The target was demethylmenaquinone methyltransferase from Bosea.

Target sequence: MMPKDPAAEIKPATTLELCAMFGPYARVLPPLFDYTAAKTFVGPASILKVSGGRERLNLALLKHCADHVVIIDGRHLAPFGIVGPTEVASAVTGKCRALLVFGSVFDVGKLAKEKILPVHALDNGPHVLRDEGGKVEAAYLDCAAGLITHDFYITGDADGIVAVRQEQMQAHFPVR

Starting antibody Fv, numbered sequentially along each chain: VH: QVQLQESGPGLVKPSQTLSLTCSFSGFSSTKGYVALGWIRQPSGKGLEWLAYIDTENYPLYNPSLKSRLTISKDTSKNQVSLKITSVTAADTAVYFCARFGSVEIDYWGQGTLVTVSS VL: DIQMTQSTSSLSASVGDRVTITCRASQRINSLLAWYQQKPGKAVKLLIYYADDLESGVPSRFSGSGSGTDYTLTISSLQQEDFATYFCQQNLRSPYTFGQGTKLEIK

A model of the two together, with the target as the first chain:
């Protein structure tokens, strides 16, 4: 029996289903707090390391991360927040699928009103990284779950965030 | 100080297995994100990525060739090896060892010519 | 597979010229695009990665630009040593494919 719309995307697996299916190849990312009203996400990873300021991050979110779950590594910038309403607006305009911030976010009252873009982060606070300047590098995430690169597909829901290599996802699930 | 040196058989007969070895030095293949792999170039033609093996010993293969390729890494000898089974004249090329970062190929070997001929 | 197209296979220019080499992807690659230089008898060299990031040790006359599907390599003032073949490559999705190459020849 064929689907009614053959171009329709197959419903994404849940994080529970991915862990059951892939066992040790399903990597559970460290826990992050959920800061927006948007619920679930799925997509290939973009991994960015940020330093110095937020200007280059805004440009990257706007121009270079479309249709990706964006992992932003700013752990070395604590306690300064690297993602706030401006960065979220840039990511929405740039068609990012989610922001996973390994670092701090700010202005969380405004973030809570966001209904399109999931934003998860390690924490939040009132210290804000300066606007101008900065550097953004394509990178990898070295975390408790291992090395996460742009070759991974990221799924998030209420139970957590799971990374599986795109090759393995494509073998079991058609992804768009 | 990064060095990559290919070693190959020069000439291989059709249907045999082509074996390539790359000796590397000047960096760690087990820390950070680093992959080592192979790219080939037939004479006067474009470049074709074949495979790499990463820091965690995960191999990734070009899907069109996957059934014929095996990549392995020996960290004690600082070597990465590629085998290509059932070779034909279409496998005649210069074979490059390369180091892959997260989004780029930042070092290439000089290449070694392999000719497949009766 | 993502196809990378360099529409110009050969380009002639003089020392001092501004040269632009183009590369088009068959689908969006989100700036996961690198440029390489290949000279006869030399190892291939990385010039640009992530569309516009200059590799350490590469002269500042080289620059990259573009987004989505359309990318360019620019040499702002061509030097004698820039005579080479230039390849683009996408790094978004396996297989990591290359453009066919653009040979830059000096008049």
């Amino acid at each position: 029996m064929m689907p009614k719309d053959p171009a329709a995307e197959i419903k994404p697996a849940t994080t529970l289903e991915l862990c059951a299916m892939f066992g040790p190849y399903a990597r559970v990312l460290p826990p992050l707090f959920d800061y927006t009203a948007a619920k679930t996400f799925v997509g290939p990873a973009s991994i960015l390391k940020v330093s110095g300021g937020r200007e280059r991050l805004n440009l990257a979110l706007l121009k270079h991360c479309a249709d990706h779950v964006v992992i932003i590594d700013g752990r070395h910038l604590a306690p300064f927040g690297i993602v706030g309403p401006t960065e979220v607006a840039s990511a929405v305009t740039g068609k990012c699928r989610a922001l996973l911030v390994f670092g701090s976010v700010f202005d969380v009252g405004k973030l809570a009103k966001e209904k399109i873009l999931p934003v998860h982060a390690l924490d939040n606070g009132p210290h804000v990284l300066r606007d101008e300047g900065g550097k953004v590098e394509a990178a990898y995430l070295d975390c408790a779950a291992g090395l996460i690169t742009h070759d991974f597909y990221i799924t998030g829901d209420a139970d957590g965030i799971v990374a599986v290599r795109q090759e393995q996802m494509q073998a079991h699930f058609p992804v768009r | 100080q990064v060095q990559l040196q290919e070693s190959g058989p020069g000439l291989v007969k059709p249907s045999q297995t082509l074996s390539l070895t790359c000796s590397f030095s000047g960096f760690s293949s087990t820390k950070g994100y680093v992959a080592l792999g192979w790219i080939r170039q037939p004479s006067g033609k474009g470049l074709e990525w074949l495979a790499y093996i990463d820091t965690e010993n995960y191999p990734l293969y070009n899907p069109s060739l996957k059934s014929r390729l095996t990549i392995s890494k020996d960290t004690s000898k600082n070597q990465v090896s590629l085998k290509i089974t059932s070779v034909t004249a279409a496998d005649t090329a210069v074979y490059f060892c390369a180091r892959f970062g997260s989004v780029e190929i930042d070092y290439w070997g000089q290449g070694t010519l392999v000719t497949v001929s009766s | 597979d993502i196809q990378m197209t360099q529409s110009t296979s050969s380009l002639s220019a003089s020392v001092g010229d501004r040269v632009t080499i183009t590369c088009r992807a068959s689908q969006r690659i989100n700036s996961l695009l690198a440029w390489y230089q290949q000279k006869p008898g030399k190892a291939v060299k990385l010039l640009i990665y992530y569309a516009d990031d200059l590799e350490s040790g590469v002269p500042s006359r080289f620059s990259g630009s573009g987004s989505g599907t359309d990318y360019t390599l620019t040499i702002s003032s061509l030097q004698q040593e820039d005579f080479a073949t230039y390849f683009c490559q996408q790094n978004l999705r396996s297989p990591y494919t290359f453009g066919q190459g653009t040979k830059l020849e000096i008049k």

Every structure and outcome here reflects a computed view of the interface, with nothing measured at the bench.

## Variant 1

Heavy-chain Y33->F/Y58->I/S102->V, spanning all three heavy-chain CDRs, was predicted to bind far worse than the starting design. Originally, Y33 lay against target Y140 and T149, Y58 rested on target R165 and hydrogen-bonded to E167, and the S102 backbone bonded to target H150. Each replacement removed a hydroxyl, but the variant could not be placed reliably, and their effects could not be separated.

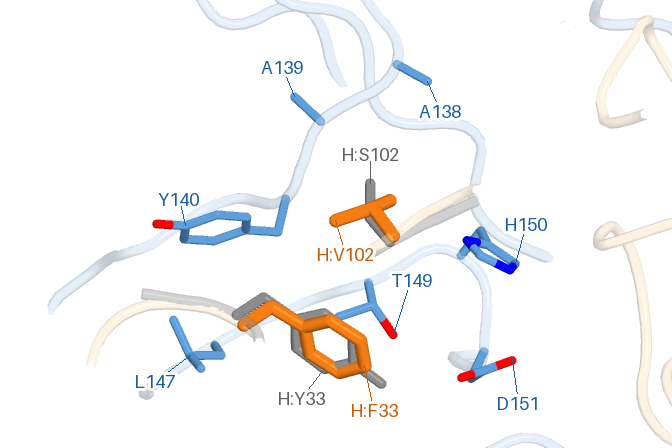
Heavy-chain S102->V and Y33->F near target A138, Y140, T149 and H150, with old side chains gray, new ones orange and target residues blue. Only one of the repeated predictions is pictured each time, with dashes for its possible hydrogen bonds; a bond that most other predictions lack is treated as absent in the text.

## Variant 2

With heavy-chain Y33->L/E56->L/L60->Y, predicted affinity fell sharply from the start. In CDR-H2, E56 had formed salt bridges with target R27 and R165, while L60 had touched target E167. No dependable binding geometry emerged. Losing the acid or the ring at position 33 may have mattered, as may the added bulk at 60.

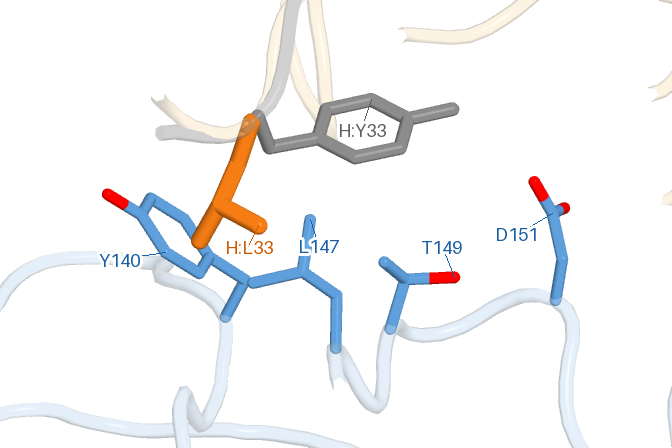
Heavy-chain Y33->L, overlaid on the earlier design's pose, beside target Y140, L147 and T149.

## Variant 3

Heavy-chain Y58->H, in CDR-H2, ranked far lower than the start. Its new contacts were uncertain, but the smaller, more polar histidine probably could not both cover target R165 and reach E167 as tyrosine had.

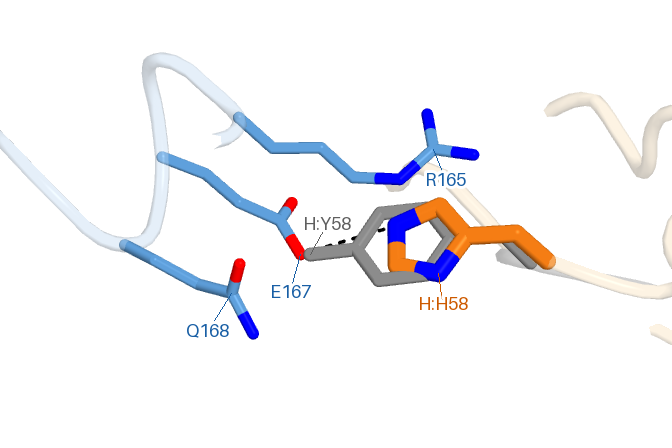
Heavy-chain Y58->H with target R165, E167 and Q168.

## Variant 4

Heavy-chain T55->S with light-chain N30->H/N91->T was predicted to destabilize the complex greatly, leaving the start as the running best. T55 in CDR-H2 had touched target L147. N30 in CDR-L1 had hydrogen-bonded to target H68 and the A66 backbone, and the backbone of N91 in CDR-L3 to target H150. Histidine may have fitted the polar site around N30 poorly, although the pose was unresolved and no replacement was tested alone.

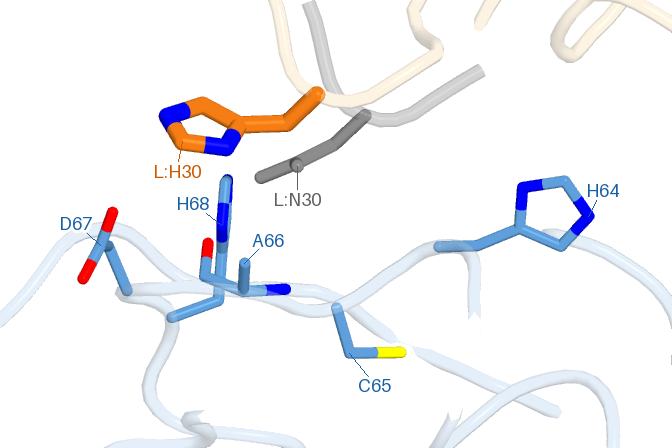
Light-chain N30->H beside target H64, A66 and H68.

## Variant 5

Heavy-chain F100->R, in CDR-H3, was predicted to boost binding greatly and became the running best. Phenylalanine had made no lasting contact, whereas arginine formed a salt bridge with target D151. Pairing that carboxylate with a long, positive side chain probably drove the gain.

Nearby, the heavy-chain Y33 backbone gained a hydrogen bond to target Y140, and heavy-chain S102 bonded to the target A138 backbone and met A139. These gains apparently outweighed the hydrogen bonds lost from heavy-chain Y52 to target D151, and from the backbones of heavy-chain S102 and light-chain N91 to target H150.

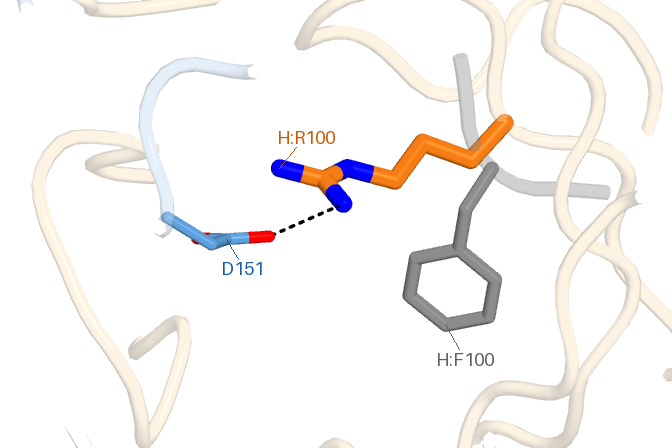
Heavy-chain F100->R with target D151.

## Variant 6

Heavy-chain L60->R, in CDR-H2, left predicted affinity about level with the running best and was not kept. Leucine had rested against target E167. Arginine instead formed a salt bridge with target D151, but sat near the like-charged target R165, which lost its salt bridge to heavy-chain D54. The benefits and costs may have cancelled.

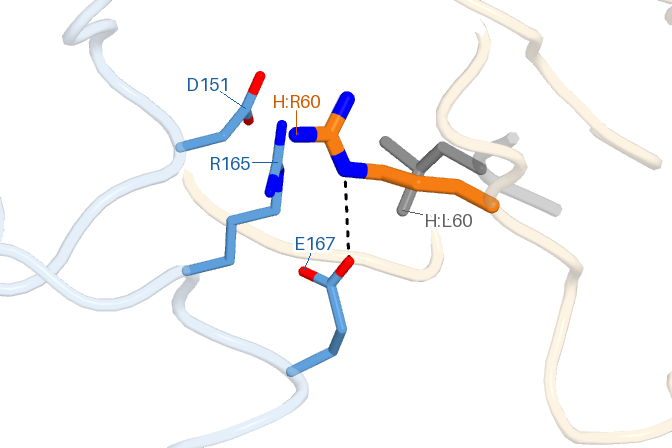
Heavy-chain L60->R among target D151, R165 and E167.

## Variant 7

Heavy-chain Y58->I was predicted to bind far worse than the running best. Its placement was unreliable, but branched isoleucine offered neither a flat ring for target R165 nor a hydroxyl for E167, suggesting that hydrophobicity alone was insufficient here.

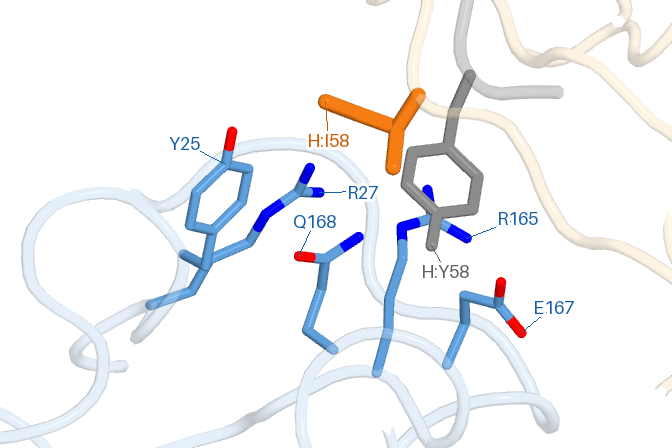
Heavy-chain Y58->I near target R27, R165, E167 and Q168.

## Variant 8

Predicted affinity fell steeply with heavy-chain Y58->N, and no trustworthy pose emerged. Asparagine could form hydrogen bonds, but was probably too short to replace tyrosine against target R165 and E167. Together with histidine and isoleucine, it pointed to a need for tyrosine's combination of ring, reach and hydroxyl.

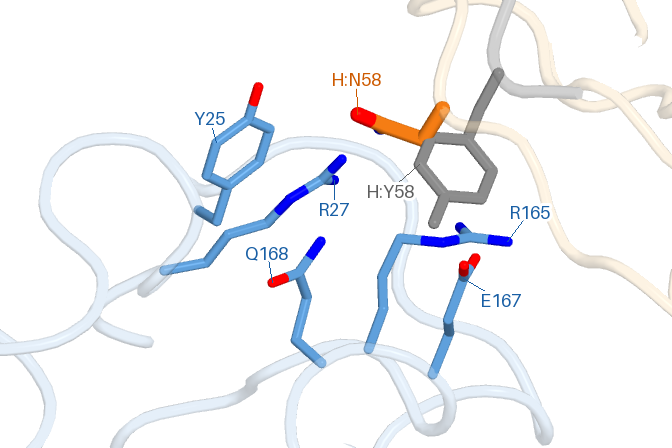
Heavy-chain Y58->N beside target R165, E167 and Q168.

## Variant 9

Heavy-chain E56->I, in CDR-H2, was predicted to diminish binding severely. Glutamate had bridged target R27 and R165 while touching L147. Isoleucine's contacts could not be established. It might have suited L147, but could not balance either arginine's charge, which was the likely cost.

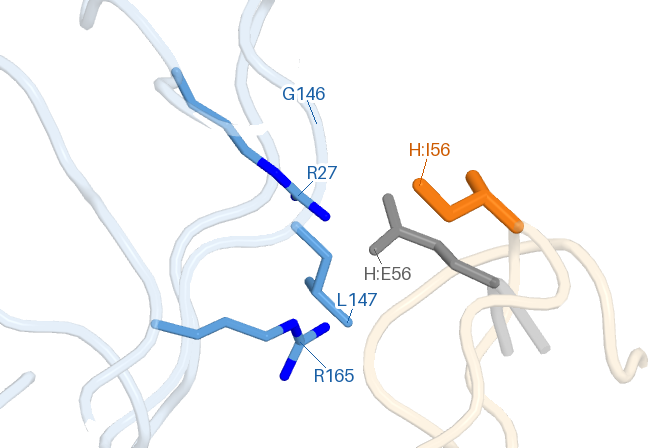
Heavy-chain E56->I with target R27, L147 and R165.

## Variant 10

Heavy-chain Y33->W/S102->T with light-chain L92->Y ranked higher, and all three replacements joined heavy-chain R100 in the running best. W33 in CDR-H1 kept the backbone hydrogen bond to target Y140 and set a larger ring against Y140, L147 and T149. T102 in CDR-H3 retained serine's contacts with target A138 and A139 and also reached Y140, plausibly through its extra methyl group. In CDR-L3, L92 had only grazed target H68, whereas Y92 lay against it and hydrogen-bonded to it.

Elsewhere, heavy-chain Y58 gained contact with target Q168, and light-chain R28 and R93 with target A66 and P6, respectively, while heavy-chain V103 lost target H150. Fuller packing may explain the gain, but no single replacement could be credited.

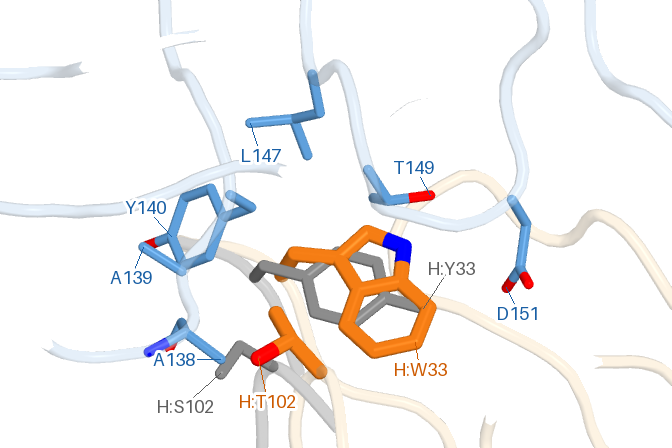
Heavy-chain Y33->W/S102->T near target A138, A139, Y140, L147 and T149.

## Variant 11

Light-chain R93->E, in CDR-L3, ranked about the same as the running best and was not carried forward. Arginine had hydrogen-bonded to the target K4 backbone and touched P6, while glutamate found no steady partner. Light-chain N30 lost its bond to target H68, and heavy-chain V103 regained target H150. The contacts near the target's N-terminus thus seemed dispensable.

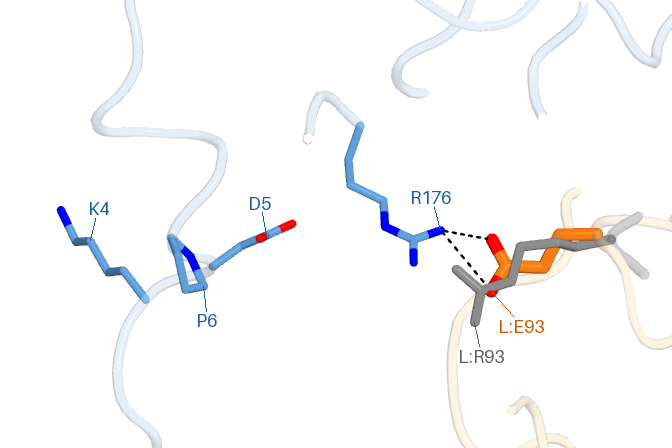
Light-chain R93->E near target K4, D5 and P6.

## Variant 12

Heavy-chain E56->F with light-chain D53->R/Y92->F was predicted to destabilize the complex substantially. The replacements removed the charge that E56 had offered target R27 and R165, and the hydroxyl of Y92 beside target H68. D53, in CDR-L2, had lacked any persistent contact. The new geometry was uncertain, but variant 9 suggested that losing E56 could have been enough.

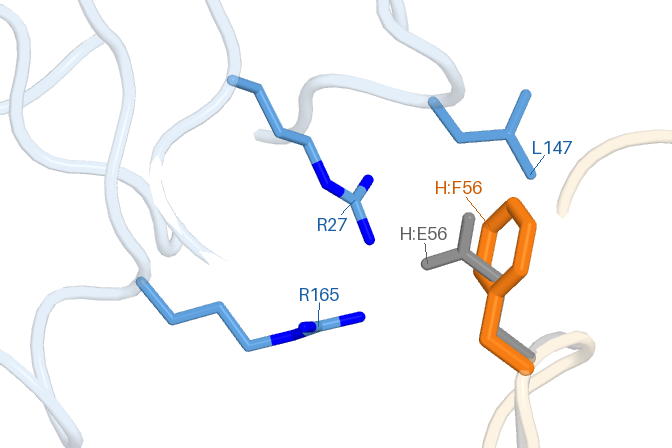
Heavy-chain E56->F, superimposed on the earlier design's pose, with target R27, L147 and R165.

## Variant 13

Light-chain Y50->H, in CDR-L2, ranked far below the running best. Tyrosine had lain against target A138, and the variant had no well-defined pose. A smaller, more polar ring may have covered the alanine poorly, though that contact hardly explained so large a drop.

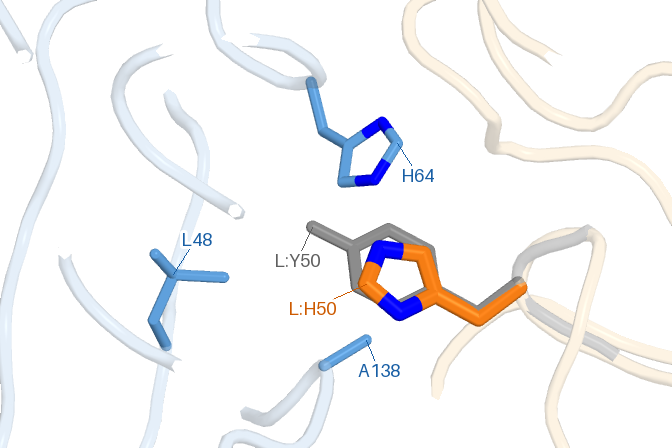
Light-chain Y50->H beside target L48, H64 and A138.

## Variant 14

With light-chain L32->Y, in CDR-L1, predicted affinity rose, giving a new running best. Leucine had scarcely reached target H150, while tyrosine settled against it. The longer, flat side chain probably matched the histidine ring better.

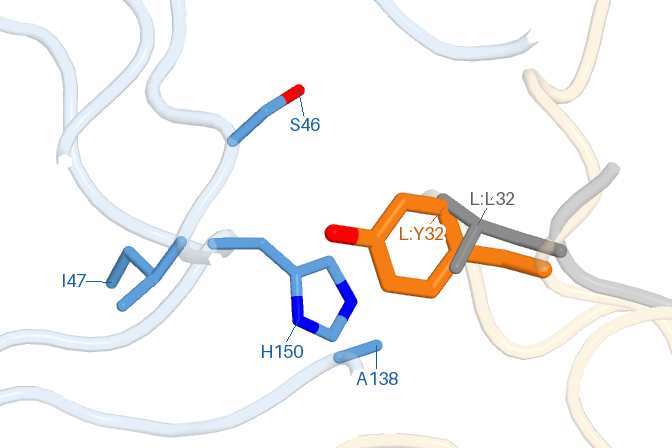
Light-chain L32->Y with target S46, I47, A138 and H150.

## The overall best

Variant 14 was the overall best and was predicted to bind far better than the start. It carried heavy-chain Y33->W/F100->R/S102->T and light-chain L32->Y/L92->Y.

Final sequence: VH: QVQLQESGPGLVKPSQTLSLTCSFSGFSSTKGWVALGWIRQPSGKGLEWLAYIDTENYPLYNPSLKSRLTISKDTSKNQVSLKITSVTAADTAVYFCARRGTVEIDYWGQGTLVTVSS VL: DIQMTQSTSSLSASVGDRVTITCRASQRINSYLAWYQQKPGKAVKLLIYYADDLESGVPSRFSGSGSGTDYTLTISSLQQEDFATYFCQQNYRSPYTFGQGTKLEIK

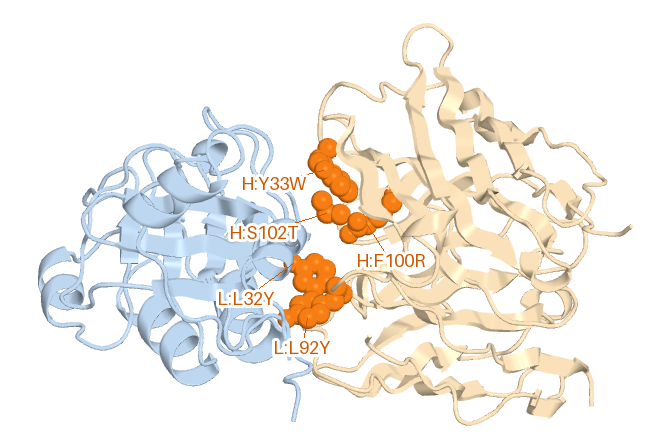
The whole final complex, with the target pale blue, the binder pale orange and side chains that differ from the start as orange spheres.

## What the predictions favored

The predictions favored complementary charges on the heavy chain: arginine at 100 for target D151, and glutamate at 56 for target R27 and R165. They also favored tyrosine at heavy-chain 58 against target R165 and E167, at light-chain 50 against target H64 and A138, and at light-chain 32 against target H150. Heavy-chain W33 and T102 around target Y140, with light-chain Y92 at target H68, were supported only as a group. Light-chain N30 supplied hydrogen bonds in the model, but was never varied alone.

Heavy-chain 60 and light-chain 93 each tolerated the replacement tried, although a new salt bridge brought no net predicted gain when it put positive charge beside target R165. The changes to avoid, on these predictions, were hydrophobic replacements for heavy-chain E56 and smaller side chains in place of heavy-chain Y58 or light-chain Y50, even the aromatic histidine.